# Interface replacements in a nanobody against a bacterial ABM domain-containing protein

Target, a bacterial ABM domain-containing protein: MVCILATLKVKKGKEELFEKIFVELSKNVREIEKGNIFYQISKDREIENTYIVMEQYIDQESVDAHGKSDHFRAAGAKLAECLDGAPVIKRLDSIS

Starting nanobody: EVKLVESGGGLVQPGGSLRLSCAASGRDLDDYLMGWYRQTPGKQRDLVAGILDSGVAVYGDSVKGRFTISRDNTKNTVYLQMNSLKPEDTAVYYCAAILVDNYFQILERYWGQGTQVTVSS

This is the structural model for those sequences.
Amino acid sequence: MVCILATLKVKKGKEELFEKIFVELSKNVREIEKGNIFYQISKDREIENTYIVMEQYIDQESVDAHGKSDHFRAAGAKLAECLDGAPVIKRLDSIS
Amino acid sequence: EVKLVESGGGLVQPGGSLRLSCAASGRDLDDYLMGWYRQTPGKQRDLVAGILDSGVAVYGDSVKGRFTISRDNTKNTVYLQMNSLKPEDTAVYYCAAILVDNYFQILERYWGQGTQVTVSS
């Protein structure tokens, strides 16, 4: 299985819009993508304007399908306008 | 190398309609979100509408239900049908082509030169 940990910095004043768009994206990921096991966005308790996305997929093919999906690409353009710089992405192989 | 050419702006009365066109040339834009941003003086450009090569579209909240974006991939052209226009829709409208990767990074963004839309009596 493949796991992803994404750290997203959001522009000051864009938090509410970012959260609205990402919650809808998360719902679509969980409902549409058969290869997605887990998809959770959370706000960092300590670092302002910072969110962590925790993701798990059955295989790399499912990760690739996620990135090419219409719901992801459409949401991505709106979310990119909210971001303050490039996301930090860790790609992980599940031990179990 | 990507070139975007807008047309269709102008002056229209409240409640009226306009149709904007944006012709793209240069390279294949299959993976790009193509669409429209608008800007009023002193403010940032805001996303109005965007459309993927699949036909899936996104809209800003203030235009949802009034504007319709469409894309003709054979002509590399996007269209914005603007109905029920209001004075607050007055802005310069910019065609854009945006490539966003799987991690929400904007890898490429191209702008047209802009076309003025004015909604006034």
């Amino acid at each position: 299985m493949v796991c992803i940990l994404a750290t997203l910095k959001v522009k000051k004043g864009k938090e509410e819009l970012f959260e609205k768009i990402f919650v809808e994206l998360s719902k679509n990921v969980r409902e549409i993508e058969k290869g997605n096991i887990f998809y959770q966005i959370s706000k960092d308790r300590e670092i302002e304007n910072t969110y962590i996305v925790m993701e798990q997929y059955i295989d790399q093919e499912s990760v690739d399908a996620h990135g090419k999906s219409d719901h992801f690409r459409a949401a991505g353009a709106k979310l990119a306008e909210c971001l303050d710089g490039a996301p930090v992405i860790k790609r992980l192989d599940s031990i179990s | 190398e990507v070139k975007l050419v807008e047309s269709g702006g102008g002056l229209v009365q409240p409640g009226g309609s306009l149709r904007l066109s944006c012709a793209a040339s240069g390279r294949d834009l299959d993976d790009y979100l193509m669409g429209w941003y608008r800007q009023t003086p002193g403010k940032q450009r805001d996303l109005v509408a965007g459309i993927l090569d699949s036909g899936v579209a996104v809209y800003g909240d203030s235009v949802k239900g009034r504007f319709t974006i469409s894309r003709d991939n054979t002509k590399n052209t996007v269209y914005l049908q603007m109905n029920s226009l209001k004075p607050e829709d007055t802005a310069v409208y910019y065609c854009a082509a945006i490539l966003v990767d799987n991690y929400f990074q904007i890898l490429e963004r191209y702008w047209g030169q802009g076309t003025q839309v004015t909604v006034s009596s």

All structures and effects of sequence changes were computed predictions, not measurements.

## 1. Positions 53 and 56

Given serine in place of Asp53 and isoleucine in place of Val56, the variant was expected to bind about as well as the incumbent, the starting nanobody. In CDR2, Ser53 gave up a salt bridge to target Arg73, while Ile56 rested against target Asp70 as valine had. The bridge appeared dispensable, and neither replacement was kept.

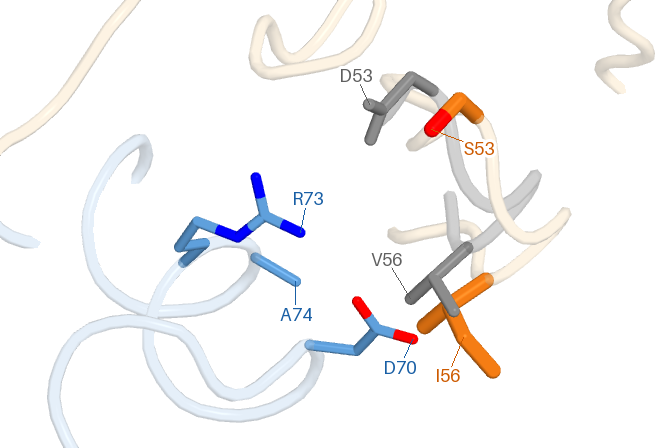
Ser53 and Ile56 (orange) in place of Asp53 and Val56 (gray), with target Asp70, Arg73 and Ala74 (blue). Only one of the repeated predictions is pictured each time, with dashes for its possible hydrogen bonds; some don't hold up in repeat predictions, and the text doesn't count them.

## 2. Position 56

With lysine in place of Val56, predicted engagement with the target remained steady. The longer side chain reached target Ala74 as well as Asp70. Target Glu81 gained a hydrogen bond to the binder's Leu47 backbone but approached its like-charged Asp46, possibly offsetting effects. The incumbent stayed.

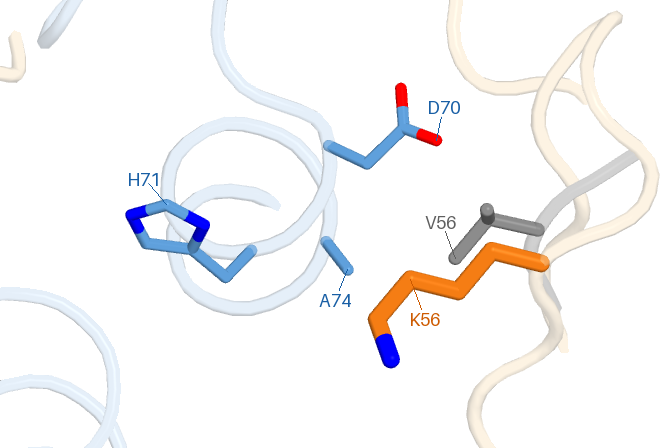
Lysine in place of Val56, with target Asp70, His71 and Ala74.

## 3. Positions 52 and 56

Threonine in place of Leu52 and lysine in place of Val56 were evaluated together, and the predicted effect on binding was neutral. In CDR2, the smaller Thr52 kept target Arg73 and Ala74 but let go of Asp70, which Lys56 still touched. Neither was adopted.

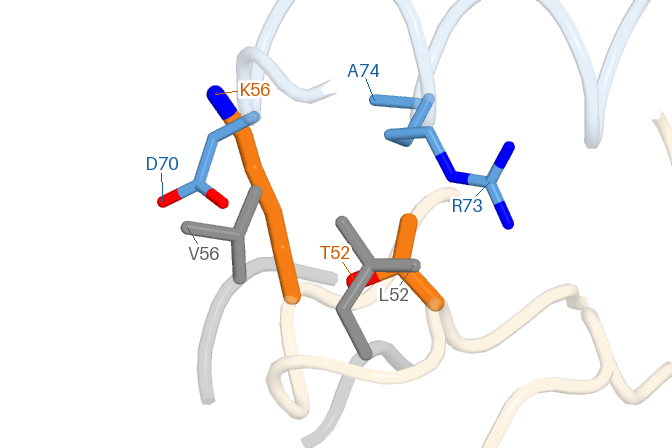
Threonine and lysine in place of Leu52 and Val56, with target Asp70, Arg73 and Ala74.

## 4. Position 52

For modelled binding, isoleucine in place of Leu52 was neutral. The isomer retained target Asp70 and Arg73 but lost Ala74, and binder Asp31 lost its backbone hydrogen bond to Arg73. Rearranging this aliphatic side chain apparently offered little, so leucine remained.

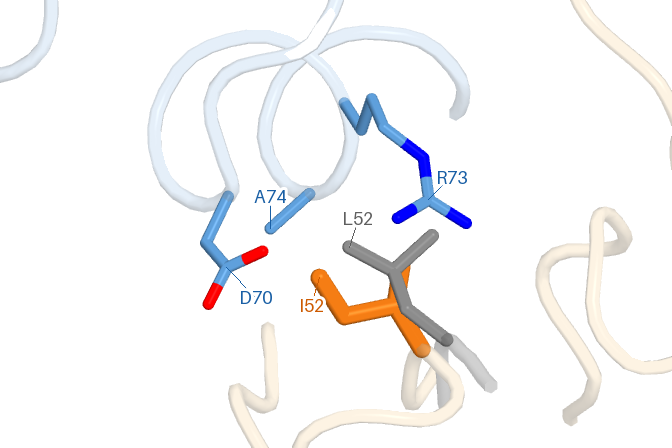
Isoleucine in place of Leu52, with target Asp70, Arg73 and Ala74.

## 5. Position 104

Once tryptophan stood in place of Phe104, the predicted interaction was greatly strengthened. This CDR3 phenylalanine had occupied a hydrophobic pocket of target Phe22, Leu25, Phe72, Gly76, Leu79 and Leu83. Tryptophan kept all but Leu83, added target Ala75 and Pro87, and hydrogen-bonded to the Phe72 backbone.

The larger indole probably filled the pocket better, while supplying an NH donor that phenylalanine lacks. Despite contacts lost elsewhere, this variant became the incumbent.

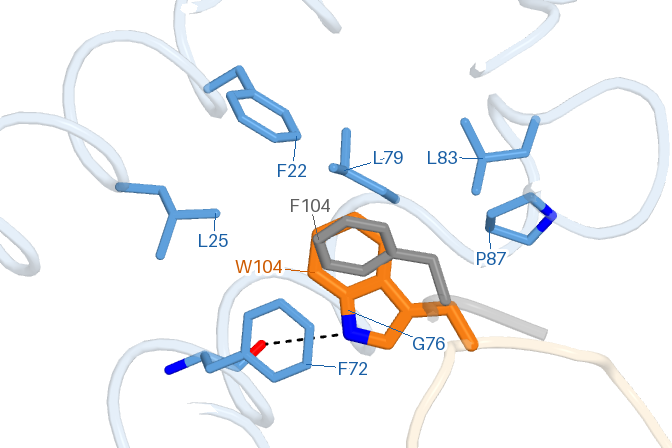
Tryptophan in place of Phe104, with target Phe22, Leu25, Phe72, Gly76, Leu79, Leu83 and Pro87.

## 6. Positions 53 and 98

Given tyrosine in place of Asp53 and arginine in place of Ile98, the variant was expected to fall far short of the incumbent in binding. Tyr53 lost the salt bridge to target Arg73 and found no lasting partner. In CDR3, Ile98 had grazed target Ala80 and Glu81, whereas Arg98 grazed Ala77 and Ala80.

Losing that bridge had been tolerated earlier, so tyrosine's bulk or an unpaired charge beside alanines seemed likelier causes, though they could not be separated. Both replacements were dropped.

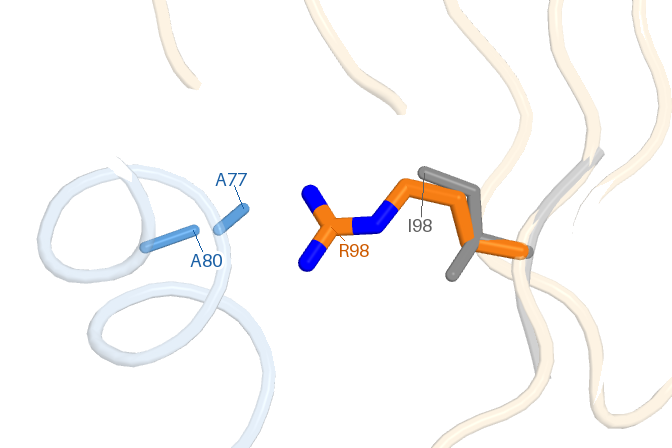
Arginine in place of Ile98, with target Ala77 and Ala80 and the old binder superposed on the new pose.

## 7. Position 103

With isoleucine in place of Tyr103, predicted engagement faded. The CDR3 tyrosine had lain against target Ile89 and Arg91; isoleucine reached only Ile89, and neighbouring binder Trp104 lost target Pro87. Branching so near the backbone may have disturbed the loop. The incumbent stood.

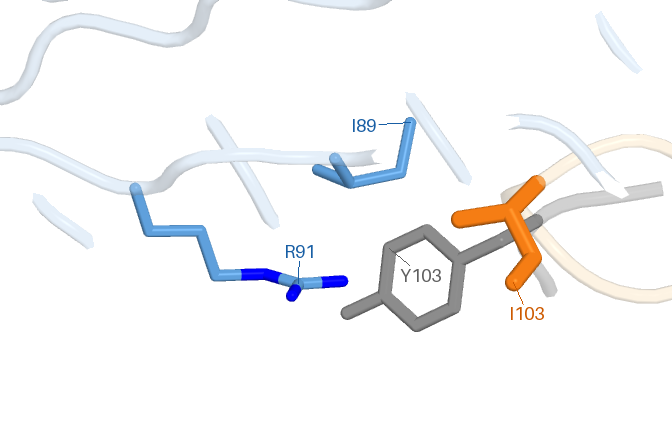
Isoleucine in place of Tyr103, with target Ile89 and Arg91.

## 8. Positions 52 and 98

Tyrosine in place of Leu52 and valine in place of Ile98 were evaluated together, and the binding prediction was favorable. Tyr52 kept leucine's contact with target Arg73 and added a hydrogen bond to its backbone, while Val98 lost isoleucine's glancing contacts.

Binder Val58 moved from target Lys78 to Ala77, and framework Tyr37 hydrogen-bonded to target Glu81. Salt bridges to target Lys14 and Arg73 disappeared. The comparison could not apportion credit, and both replacements entered the incumbent.

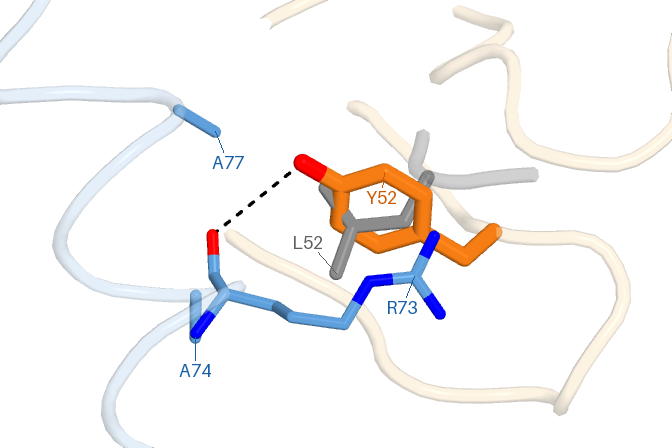
Tyrosine in place of Leu52, with target Arg73, Ala74 and Ala77.

## 9. Position 103

For predicted binding, leucine in place of Tyr103 was beneficial. It exchanged packing against target Ile89 and a hydrogen bond to Arg91 for contact with target Ala86, a trade that did not itself explain the gain. Leucine branches farther from the backbone than isoleucine and may have suited the loop better. It was carried forward.

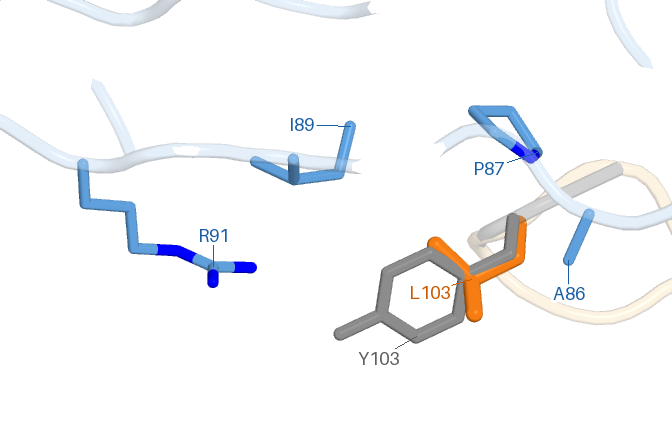
Leucine in place of Tyr103, with target Ala86, Pro87, Ile89 and Arg91.

## 10. Position 105

Once isoleucine was put in place of Gln105, the modelled interaction was undermined. The CDR3 glutamine had touched target Gly85 and Ala86 and hydrogen-bonded to their backbone; isoleucine merely lay against Ala86. This target loop apparently needed a polar partner, and Gln105 was retained.

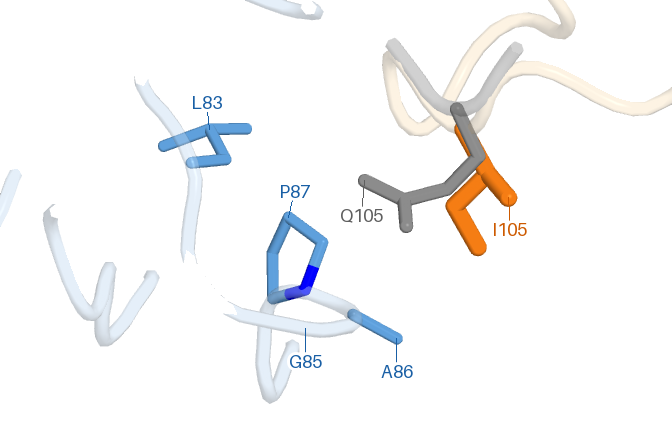
Isoleucine in place of Gln105, with target Leu83, Gly85, Ala86 and Pro87.

## 11. Position 52

Given glutamate in place of Tyr52, the variant was expected to bind far more weakly than the incumbent. Tyrosine had leaned on target Arg73, but the new complex could not be placed reliably, leaving its contacts unknown. Repulsion from target Asp70 was one possible cause. Tyrosine stayed.

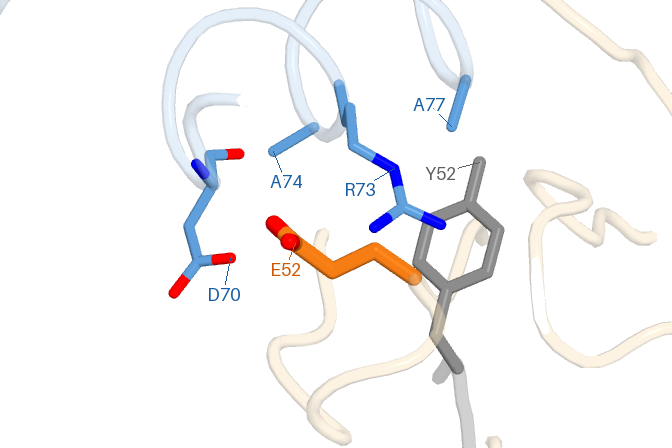
Glutamate in place of Tyr52, with target Asp70, Arg73, Ala74 and Ala77.

## 12. Positions 52 and 102

With leucine in place of Tyr52 and serine in place of Asn102, computed engagement faded sharply. Leucine touched target Asp70 and Ala74 besides Arg73, yet binder Val56 and Val58 lost target Ala74 and Ala77, respectively. In CDR3, Asn102 had skimmed target Gly67 and Phe72, and serine skimmed only Phe72. Neither replacement could be blamed from this variant alone, and both were discarded.

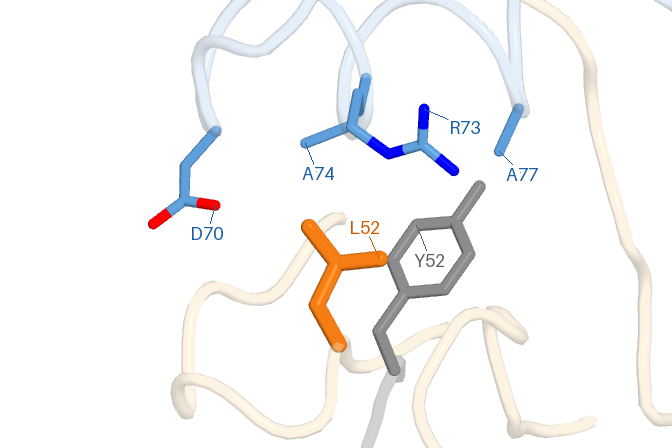
Leucine in place of Tyr52, with target Asp70, Arg73, Ala74 and Ala77.

## 13. Position 52

Leucine in place of Tyr52 was evaluated alone, and the binding prediction was strongly unfavorable, so the preceding drop had not required Ser102. Leucine again touched target Asp70, Arg73 and Ala74, and the binder's valines again lost those alanines. Tyrosine, though contacting only Arg73, probably helped seat the rest of CDR2 on the target helix. It was kept.

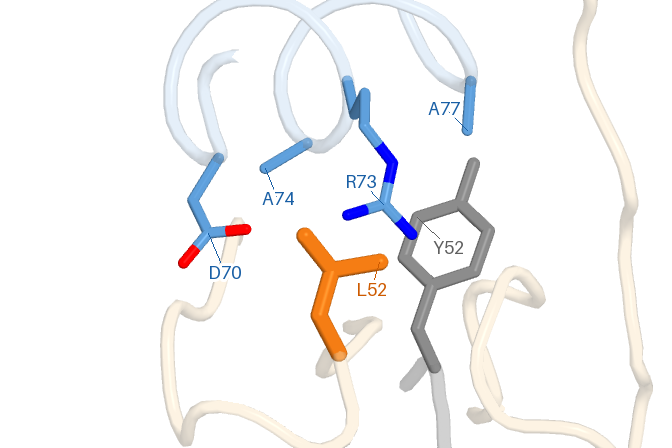
Leucine alone in place of Tyr52, with target Asp70, Arg73, Ala74 and Ala77.

## 14. Position 56

For computed binding, phenylalanine in place of Val56 was highly detrimental. The ring kept target Asp70 and Ala74 and added His71, but binder Leu33 and Val58 both lost target Ala77. Isoleucine and lysine had been tolerated in the starting background, suggesting that rigid aromatic bulk levered neighbours off the helix. Valine remained.

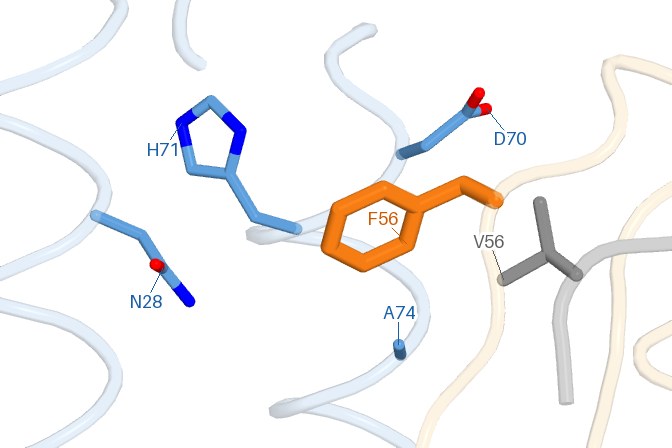
Phenylalanine in place of Val56, with target Asn28, Asp70, His71 and Ala74.

## 15. Position 103

Once methionine stood in place of Leu103, the predicted interaction was preserved at about the incumbent's level. Contact moved from target Ala86 to Pro87 and Ile89. Methionine is likewise hydrophobic and unbranched at the beta carbon, which may explain the tie. Leucine stayed.

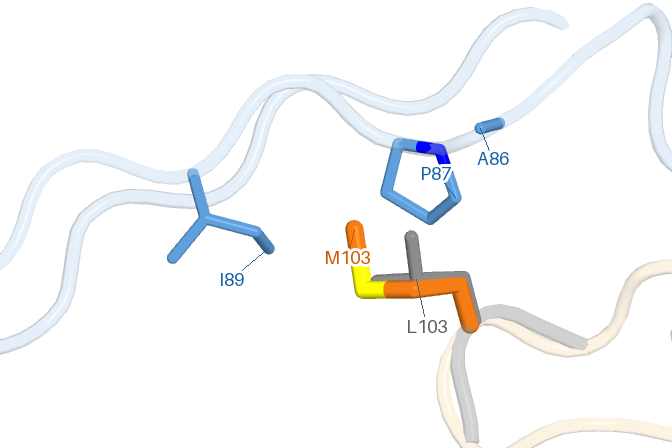
Methionine in place of Leu103, with target Ala86, Pro87 and Ile89.

## 16. Position 33

Given tryptophan in place of Leu33, the variant was expected to fall far below the incumbent in binding. This CDR1 position still touched target Ala77, but the nanobody shifted, and its Val56 and Val58 lost target Ala74 and Ala77. The indole was probably too large for this close approach and was rejected.

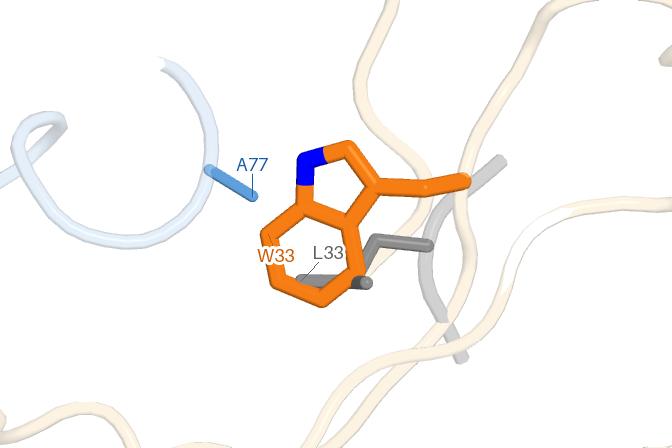
Tryptophan in place of Leu33, with target Ala77.

## The resulting design and what the predictions favored

Variant 9 was the best overall, with a confidently modelled interface and far better predicted binding than the start. It carried Tyr52, Val98, Leu103 and Trp104.

Final nanobody: EVKLVESGGGLVQPGGSLRLSCAASGRDLDDYLMGWYRQTPGKQRDLVAGIYDSGVAVYGDSVKGRFTISRDNTKNTVYLQMNSLKPEDTAVYYCAAVLVDNLWQILERYWGQGTQVTVSS

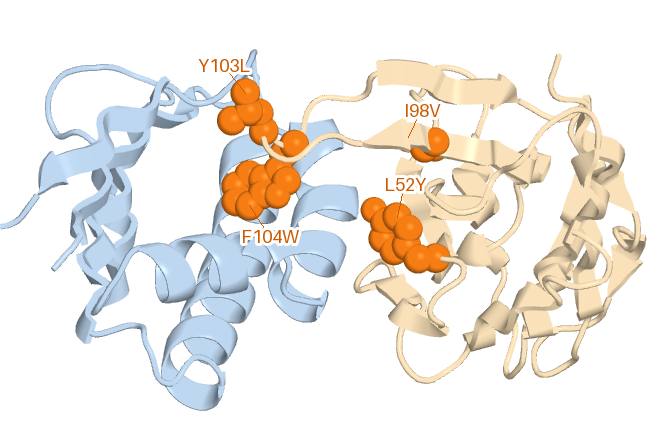
The final complex, with the target pale blue, the binder pale orange and the replaced side chains as orange spheres.

The predictions favored a large aromatic anchor, tryptophan, at binder position 104, in the pocket around target Phe22, Leu25, Phe72 and Leu79. Beside it they preferred leucine or methionine at 103 and glutamine at 105 to hydrogen-bond with the target backbone. In CDR2 they favored Tyr52 against target Arg73. The hydrogen bonds first seen for Trp104 and Tyr52 were absent from the final model, so shape may have mattered more. Val98 was never tested alone.

Modest aliphatic side chains at binder positions 33, 56 and 58 covered target Ala74 and Ala77, while binder Tyr37 and Arg109, never varied, paired with target Glu81. The predictions disfavored bulky aromatics at 33 and 56, glutamate or a return to leucine at 52, isoleucine at 103 or 105, and Tyr53 combined with Arg98. Extra contacts at one position did not help when its neighbours lost their seat on the target helix.